# A helical minibinder at a leucine-bearing loop

A leucine on a surface loop marked this site, its greasy side chain ringed by residues from the binder's helices. The target was the Burkholderiaceae protein required for attachment to host cells, and the binder was a 94-residue minibinder. Nothing was measured experimentally; all structures and binding effects were computational predictions.

Target sequence: MAVTTWVVVADGSRARIFETPGLKLELREIEDLVNAAPSGPTLSEKEREKFAKTVADRVEEGRLHHRYQRLRLVVEPKFLGMLRERLSEETRRMIYEEINEDLSALNTREIEAHLQRH

Starting binder: DEELDEAIRFLRRKLRETDDFREFMEVVRENPGIDEYQLRYMIELLLWVLVGPEQYRRYLRFFRRLARYLARKFGDRAAELTPEDIEEAIEEVR

Computed backbone of the complex, before any changes:
């Protein structure tokens, strides 16, 4: 049973993509994307939208190259809407779960533990 | 619900007609140290494979309850799981 899951953990400032091959929940980080916009107390909506496009393009590239068969999104609520709008219909159909949480500050081990409780 | 019943009938058919459960059990037997949480994740993925992404997503709460029930019941006895256990669990959870 060769099903690869991608897990996207993101907010408007940072997005990490993890891969879990097969039946075991073992997250392997494959991307760490940082919003290049100026660091201020707040990012503009335009800056977040541009970053959402960057993340969506990376996820779309993965689908086109058959790197995963299903997608799990763990994304801060406001950014999730921006990201979802920029995903193709084909990619959105690969999402089996959306979790409206900002886990961007957690390390991989903490993310694994959090997802096990979900 | 007639649509859930259809998903269940489809699940039952796939359990009988495909190698997916057999392949799942090969992984289970190769990994004797899996715990209840890992078993739950593995069962959730098996169910996703058997019913397909759309049906799994539509009835996510049901399939999660089913996976949790089986993982809790079997815990460290994952290698003893059979298709009949899944059938019994369906009736218990629905």
């Amino acid at each position: 049973m060769a099903v690869t899951t991608w897990v996207v953990v993101a907010d408007g400032s940072r997005a990490r993509i993890f891969e879990t091959p097969g039946l075991k929940l073992e997250l392997r980080e494959i991307e760490d994307l940082v919003n290049a916009a100026p660091s201020g107390p707040t990012l503009s909506e335009k800056e977040r939208e541009k970053f959402a496009k960057t993340v969506a393009d990376r996820v779309e590239e993965g689908r086109l190259h058959h790197r995963y068969q299903r997608l799990r999104l763990v994304v801060e609520p406001k950014f999730l809407g921006m990201l979802r709008e920029r995903l193709s219909e084909e990619t959105r159909r690969m999402i089996y779960e959306e979790i409206n949480e900002d886990l961007s500050a957690l390390n991989t081990r903490e993310i694994e533990a959090h997802l096990q409780r979900h | 619900d007639e649509e859930l019943d259809e998903a269940i009938r489809f699940l039952r058919r796939k359990l009988r007609e495909t190698d997916d459960f057999r392949e799942f059990m090969e992984v289970v037997r190769e990994n004797p140290g899996i715990d209840e949480y890992q078993l739950r994740y593995m069962i959730e993925l098996l169910l996703w494979v058997l019913v397909g992404p759309e049906q799994y997503r539509r009835y996510l709460r049901f399939f999660r309850r089913l996976a949790r029930y089986l993982a809790r019941k079997f815990g460290d006895r994952a290698a003893e799981l059979t298709p009949e256990d899944i059938e019994e669990a369906i009736e218990e959870v629905r």

That leucine, target Leu23, lay against binder Phe24, Val27, Tyr41, Met42 and Leu45. Farther out, binder Arg40 hydrogen-bonded to the target's C-terminal backbone, and binder Arg64 formed a salt bridge with target Glu97. Each step mutated the working design, the best binder up to that point. Below, residues belong to the binder unless marked as the target's.

## The target loop and its neighboring strands

Step 1 changed Gln38 to Tyr and Tyr41 to Asn, and predicted binding was much weaker. Gln38 had hydrogen-bonded to the backbone of target Leu23 and Leu25, and Tyr41 to target Thr20 and Arg70. The mutant could not be placed reliably on the target.

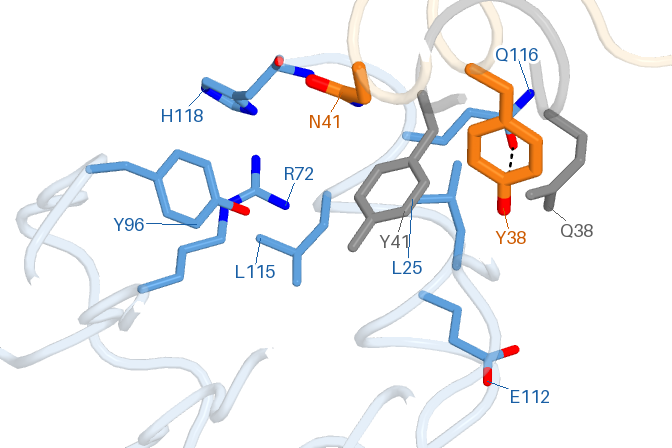
Gln38 to Tyr and Tyr41 to Asn, old side chains gray and new ones orange, with target residues including Leu25, Arg72 and Gln116 in blue. Each close-up shows one of several predicted models, with close polar atoms joined by dashes; only those that persist from model to model count as bonds in the text.

Step 2 paired Gln38 to Tyr with Leu45 to Ile, for a predicted loss. Ile45 kept the leucine's partners. Tyr38 rested against target Lys24 and Leu25 but lacked the glutamine's backbone hydrogen bonds, a plausible cost. The bonds from Asn31 to target Lys24 and Tyr41 to target Arg70 also disappeared.

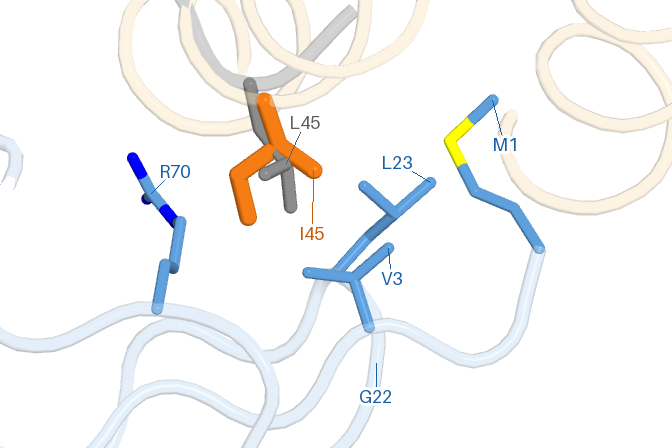
Leu45 to Ile, with target Val3, Leu23 and Arg70.

In step 3, Asp19 to Glu and Val27 to Phe were predicted to strengthen binding. Position 19 had no lasting target contact either way. Phe27 kept target Leu23 and also reached target Lys24, perhaps offsetting the hydrogen bonds lost from Gln38 and Asn31 to those respective residues. Neither mutation was tested alone, and both entered the working design.

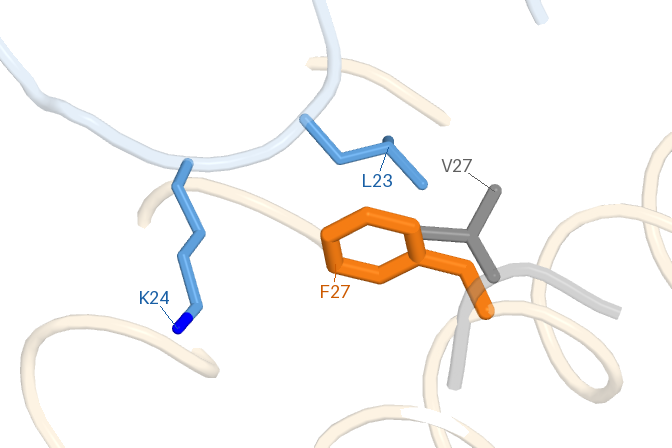
Val27 to Phe, with target Leu23 and Lys24.

Step 4, Tyr41 to Asn with Trp48 to Phe, was expected to reduce affinity sharply. Asn41 touched only target Leu25, giving up the tyrosine's hydrogen bonds and its contact with target Leu23 and Lys24. Phe48 kept target Gln69 and Arg70 but left Val3, and Gln38 lost its remaining backbone bond.

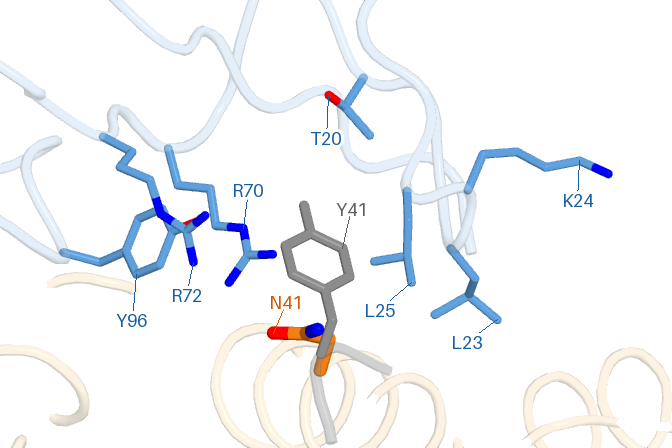
Tyr41 to Asn, with target Thr20, Leu23, Lys24, Leu25 and Arg70.

Step 5 combined Tyr41 to Asn with Leu45 to Ile and was expected to hurt. Again Asn41 reached only target Leu25 and Gln38 lost its backbone bond, while Ile45 drew away from target Arg70. Asparagine seemed too short to span the loop as tyrosine had.

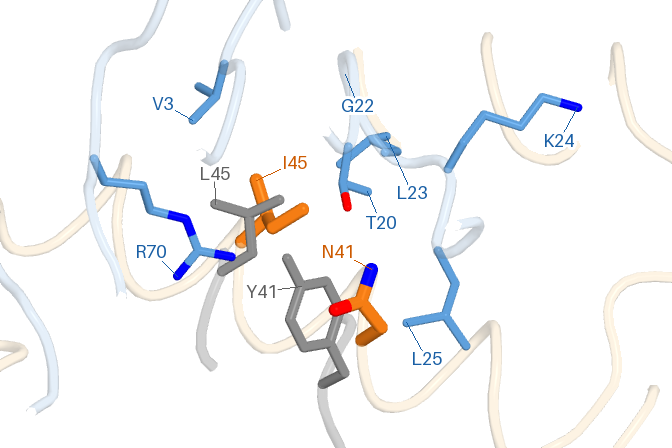
Tyr41 to Asn and Leu45 to Ile, with target Val3, Thr20, Leu23 and Leu25.

Arg40 to Asn and Tyr41 to Val, in step 6, brought a large predicted loss. No dependable bound arrangement emerged. The shorter side chains probably could not replace Arg40's bonds to the backbone of target Gln116 and His118, or Tyr41's hold on the loop.

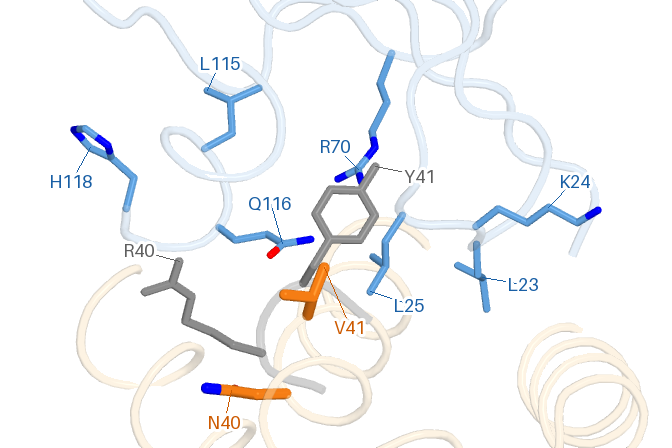
Arg40 to Asn and Tyr41 to Val, with target Leu25, Gln116 and His118.

Step 7 repeated Gln38 to Tyr and Tyr41 to Asn on the updated working design, and predicted binding was far weaker. The binder's placement was again uncertain, suggesting that Phe27 could not make up for changing both of these loop contacts.

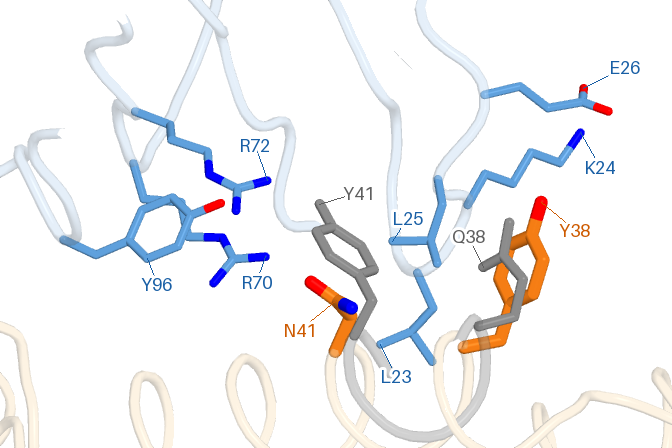
Gln38 to Tyr and Tyr41 to Asn, with target Leu23, Lys24 and Leu25.

Step 8 returned Phe27 to Val and changed Gln38 to Phe, which was predicted to weaken binding greatly. No trustworthy complex resulted. Valine had earlier fallen short of target Lys24, and a phenylalanine side chain could not reproduce Gln38's hydrogen bond to target Leu25, so both may have contributed.

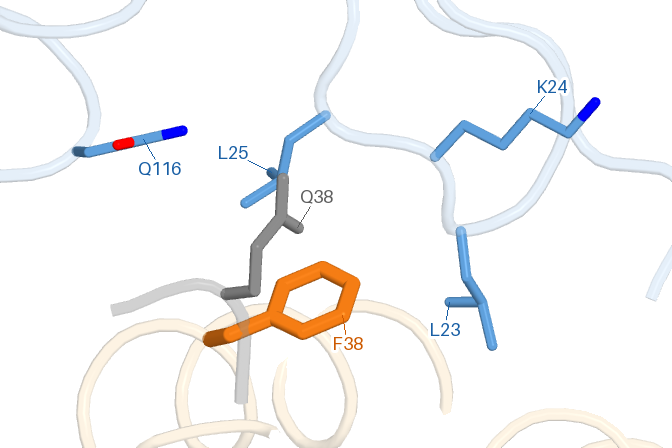
Gln38 to Phe, with target Leu23, Lys24, Leu25 and Gln116.

Step 9 brought together Leu45 to Ile and Trp48 to Phe, and was expected to enhance affinity. Ile45 kept target Val3 and Leu23 but left Arg70; Phe48 kept target Val3 and Arg70 but left Gln69. Tyr41 gained a hydrogen bond to target Thr5, Arg57 met target Tyr96, and Leu60 met target Glu97, suggesting that the binder had settled differently. Both mutations joined the working design, although each had appeared in predicted losses with other partners.

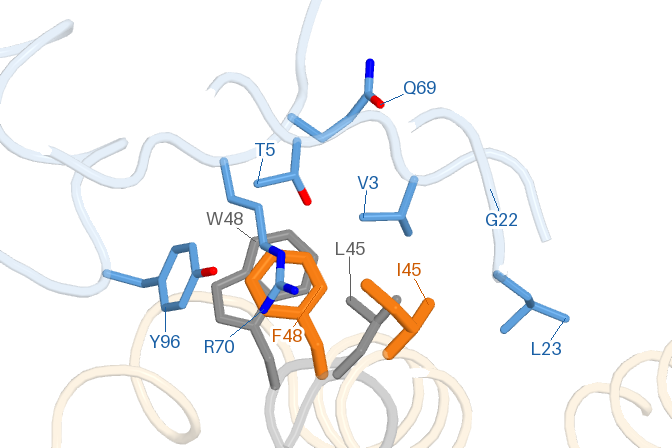
Leu45 to Ile and Trp48 to Phe, with target Val3, Thr5, Leu23 and Arg70.

With Arg40 to Lys and Tyr41 to Leu in step 10, predicted binding was much weaker. The binder found no reliable position. Keeping a positive charge and a hydrophobic side chain apparently did not replace the arginine's backbone bonds and the tyrosine's bonds to target Thr5 and Thr20.

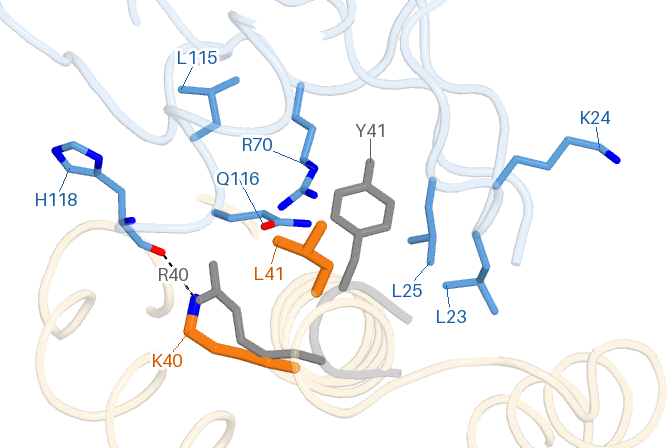
Arg40 to Lys and Tyr41 to Leu, with target Leu23, Leu25, Gln116 and His118.

## From target Tyr96 across to the N-terminus

Step 11, Phe27 to Tyr with Leu60 to Arg, gave a large predicted loss. Tyr27 lost target Lys24, while Arg60 traded target Glu97 for contact and a backbone bond with target Tyr96. Gln38 lost its backbone bond, and Arg57 came near target Arg93, where like charges may have repelled.

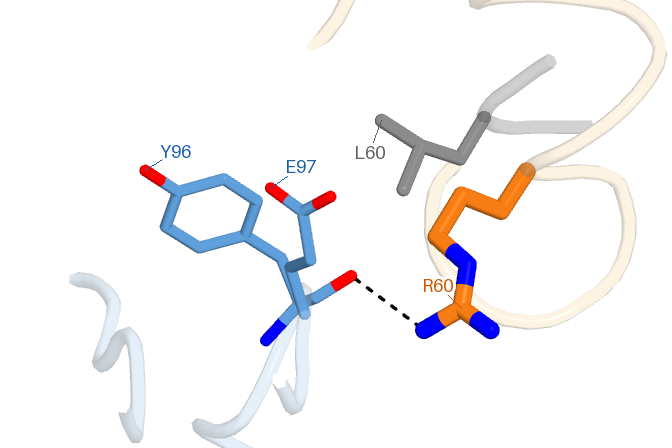
Leu60 to Arg, with target Tyr96 and Glu97.

In step 12, Asp20 to Tyr and Tyr41 to Asn were expected to hurt badly. Tyr20 settled against target Met1, which the aspartate had only grazed. Asn41 bonded to the backbone of target Leu23, but this apparently could not replace the threonine bonds, the ring's broad packing and Gln38's lost backbone bond.

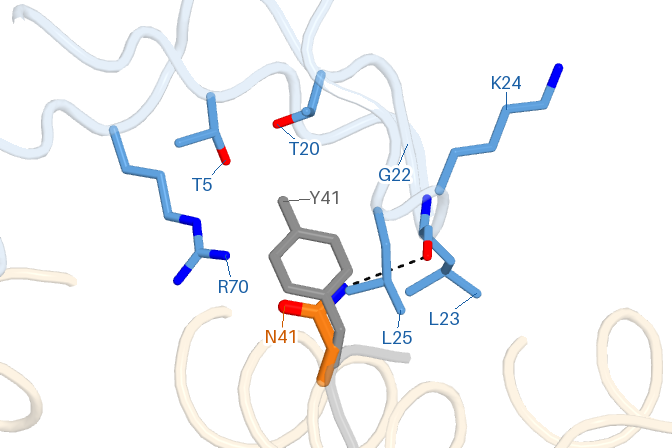
Tyr41 to Asn, with target Thr5, Thr20, Leu23 and Leu25.

Step 13 changed Phe24 to Asn and Ile45 to Phe, a pair predicted to weaken binding severely. Both original residues had touched target Leu23. With no credible complex to inspect, lost hydrophobic cover at 24 and crowding at 45 remained only possibilities.

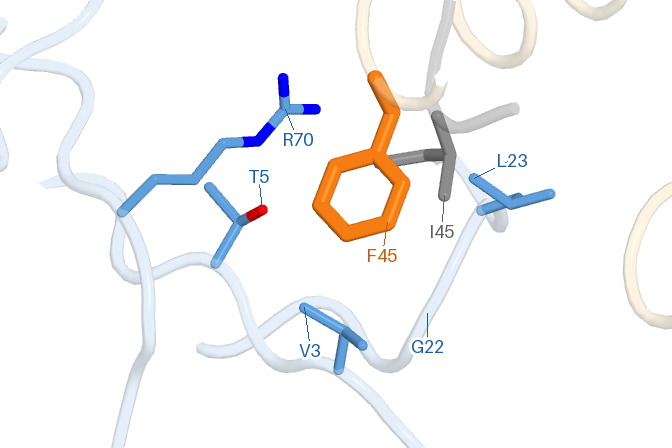
Ile45 to Phe, with target Val3, Leu23 and Arg70.

For Phe48 to Tyr and Tyr56 to Asn, in step 14, the predicted loss was large. Tyr48 kept its partners and added a backbone bond to target Gln69. Asn56 lost the tyrosine's faint contact with target Arg70 and Tyr96, and Arg57 shifted its packing from target Tyr96 to Arg93. These modest changes did not explain the size of the effect.

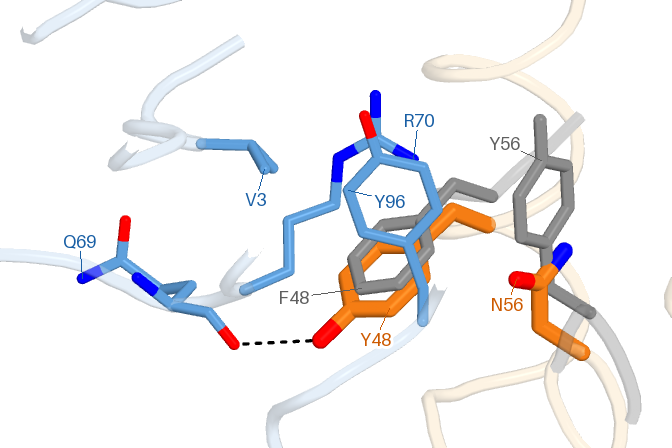
Phe48 to Tyr and Tyr56 to Asn, with target Val3, Gln69, Arg70 and Tyr96.

## The flanks of the target loop

Step 15 introduced Tyr37 to Glu and Leu46 to Phe, which were expected to reduce affinity greatly. Glu37 kept target Gln116 but lost Leu25, Phe46 stayed on target Met1, and Phe27 slipped off target Lys24. A carboxylate was plausibly a poor substitute for a ring beside the target's leucine.

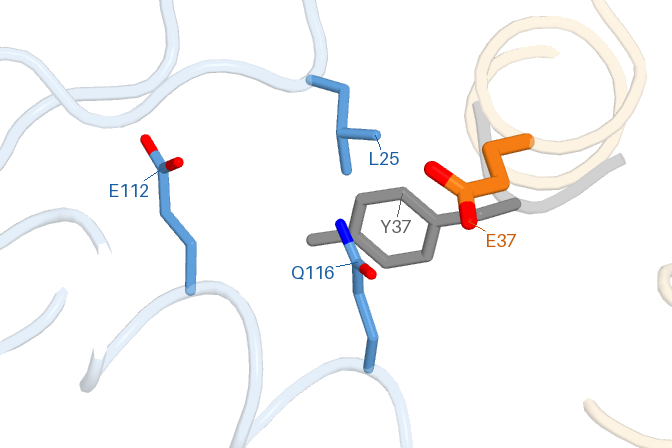
Tyr37 to Glu, with target Leu25, Glu112 and Gln116.

Step 16 changed Phe24 to Tyr and Asn31 to Asp, and predicted binding was weaker. Tyr24 added target Met1 to its Leu23 contact, and Asp31 formed a salt bridge with target Lys24. Phe27 lost its contact with that lysine, so the charge pair may have come at the expense of packing.

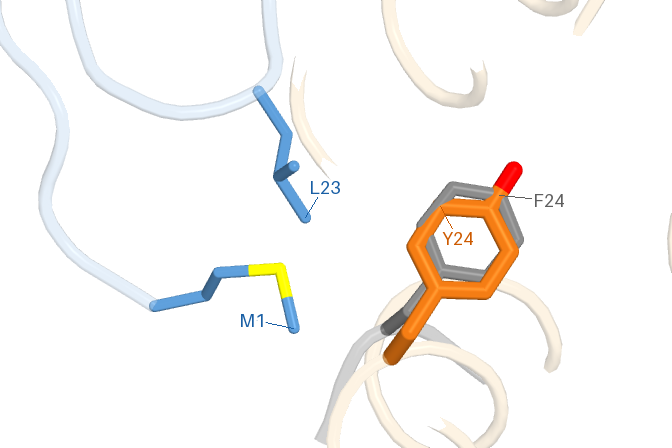
Phe24 to Tyr, with target Met1 and Leu23.

## The interface as a whole

The best binder was the working design from step 9, carrying Asp19 to Glu, Val27 to Phe, Leu45 to Ile and Trp48 to Phe. Its predicted binding was far stronger than the starting binder's.

Final binder: DEELDEAIRFLRRKLRETEDFREFMEFVRENPGIDEYQLRYMIEILLFVLVGPEQYRRYLRFFRRLARYLARKFGDRAAELTPEDIEEAIEEVR

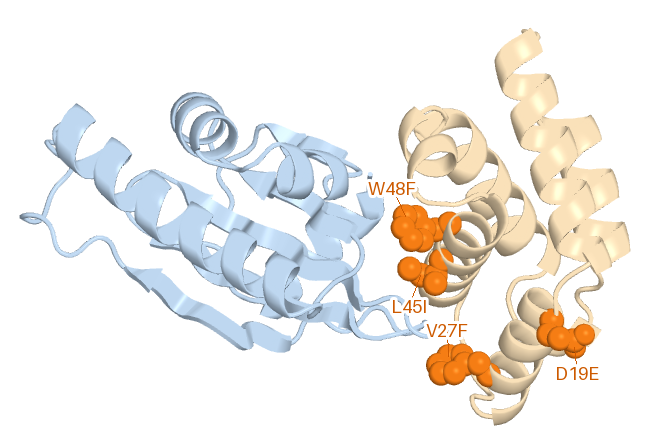
The final complex, with the target pale blue, the binder pale orange and the side chains that differ from the start as orange spheres.

The predictions favored a hydrophobic collar around target Leu23, made of Phe24, Phe27, Met42 and Ile45, with Phe48 alongside on target Val3 and Arg70. They favored tyrosine at 41, whose ring covered the loop while its hydroxyl could bond to target Thr5 and Thr20, and glutamine at 38 for the loop's backbone. At the edges, they favored keeping Tyr37 against target Leu25, Arg40 on the target's C-terminal backbone, and Leu60 and Arg64 at target Glu97.

Changes to avoid were shorter side chains at 40 or 41, rings at 38 or 45, and more polar replacements for the phenylalanines, though each was tested only beside a second mutation. An added hydrogen bond or salt bridge often brought no predicted gain when established packing was lost with it.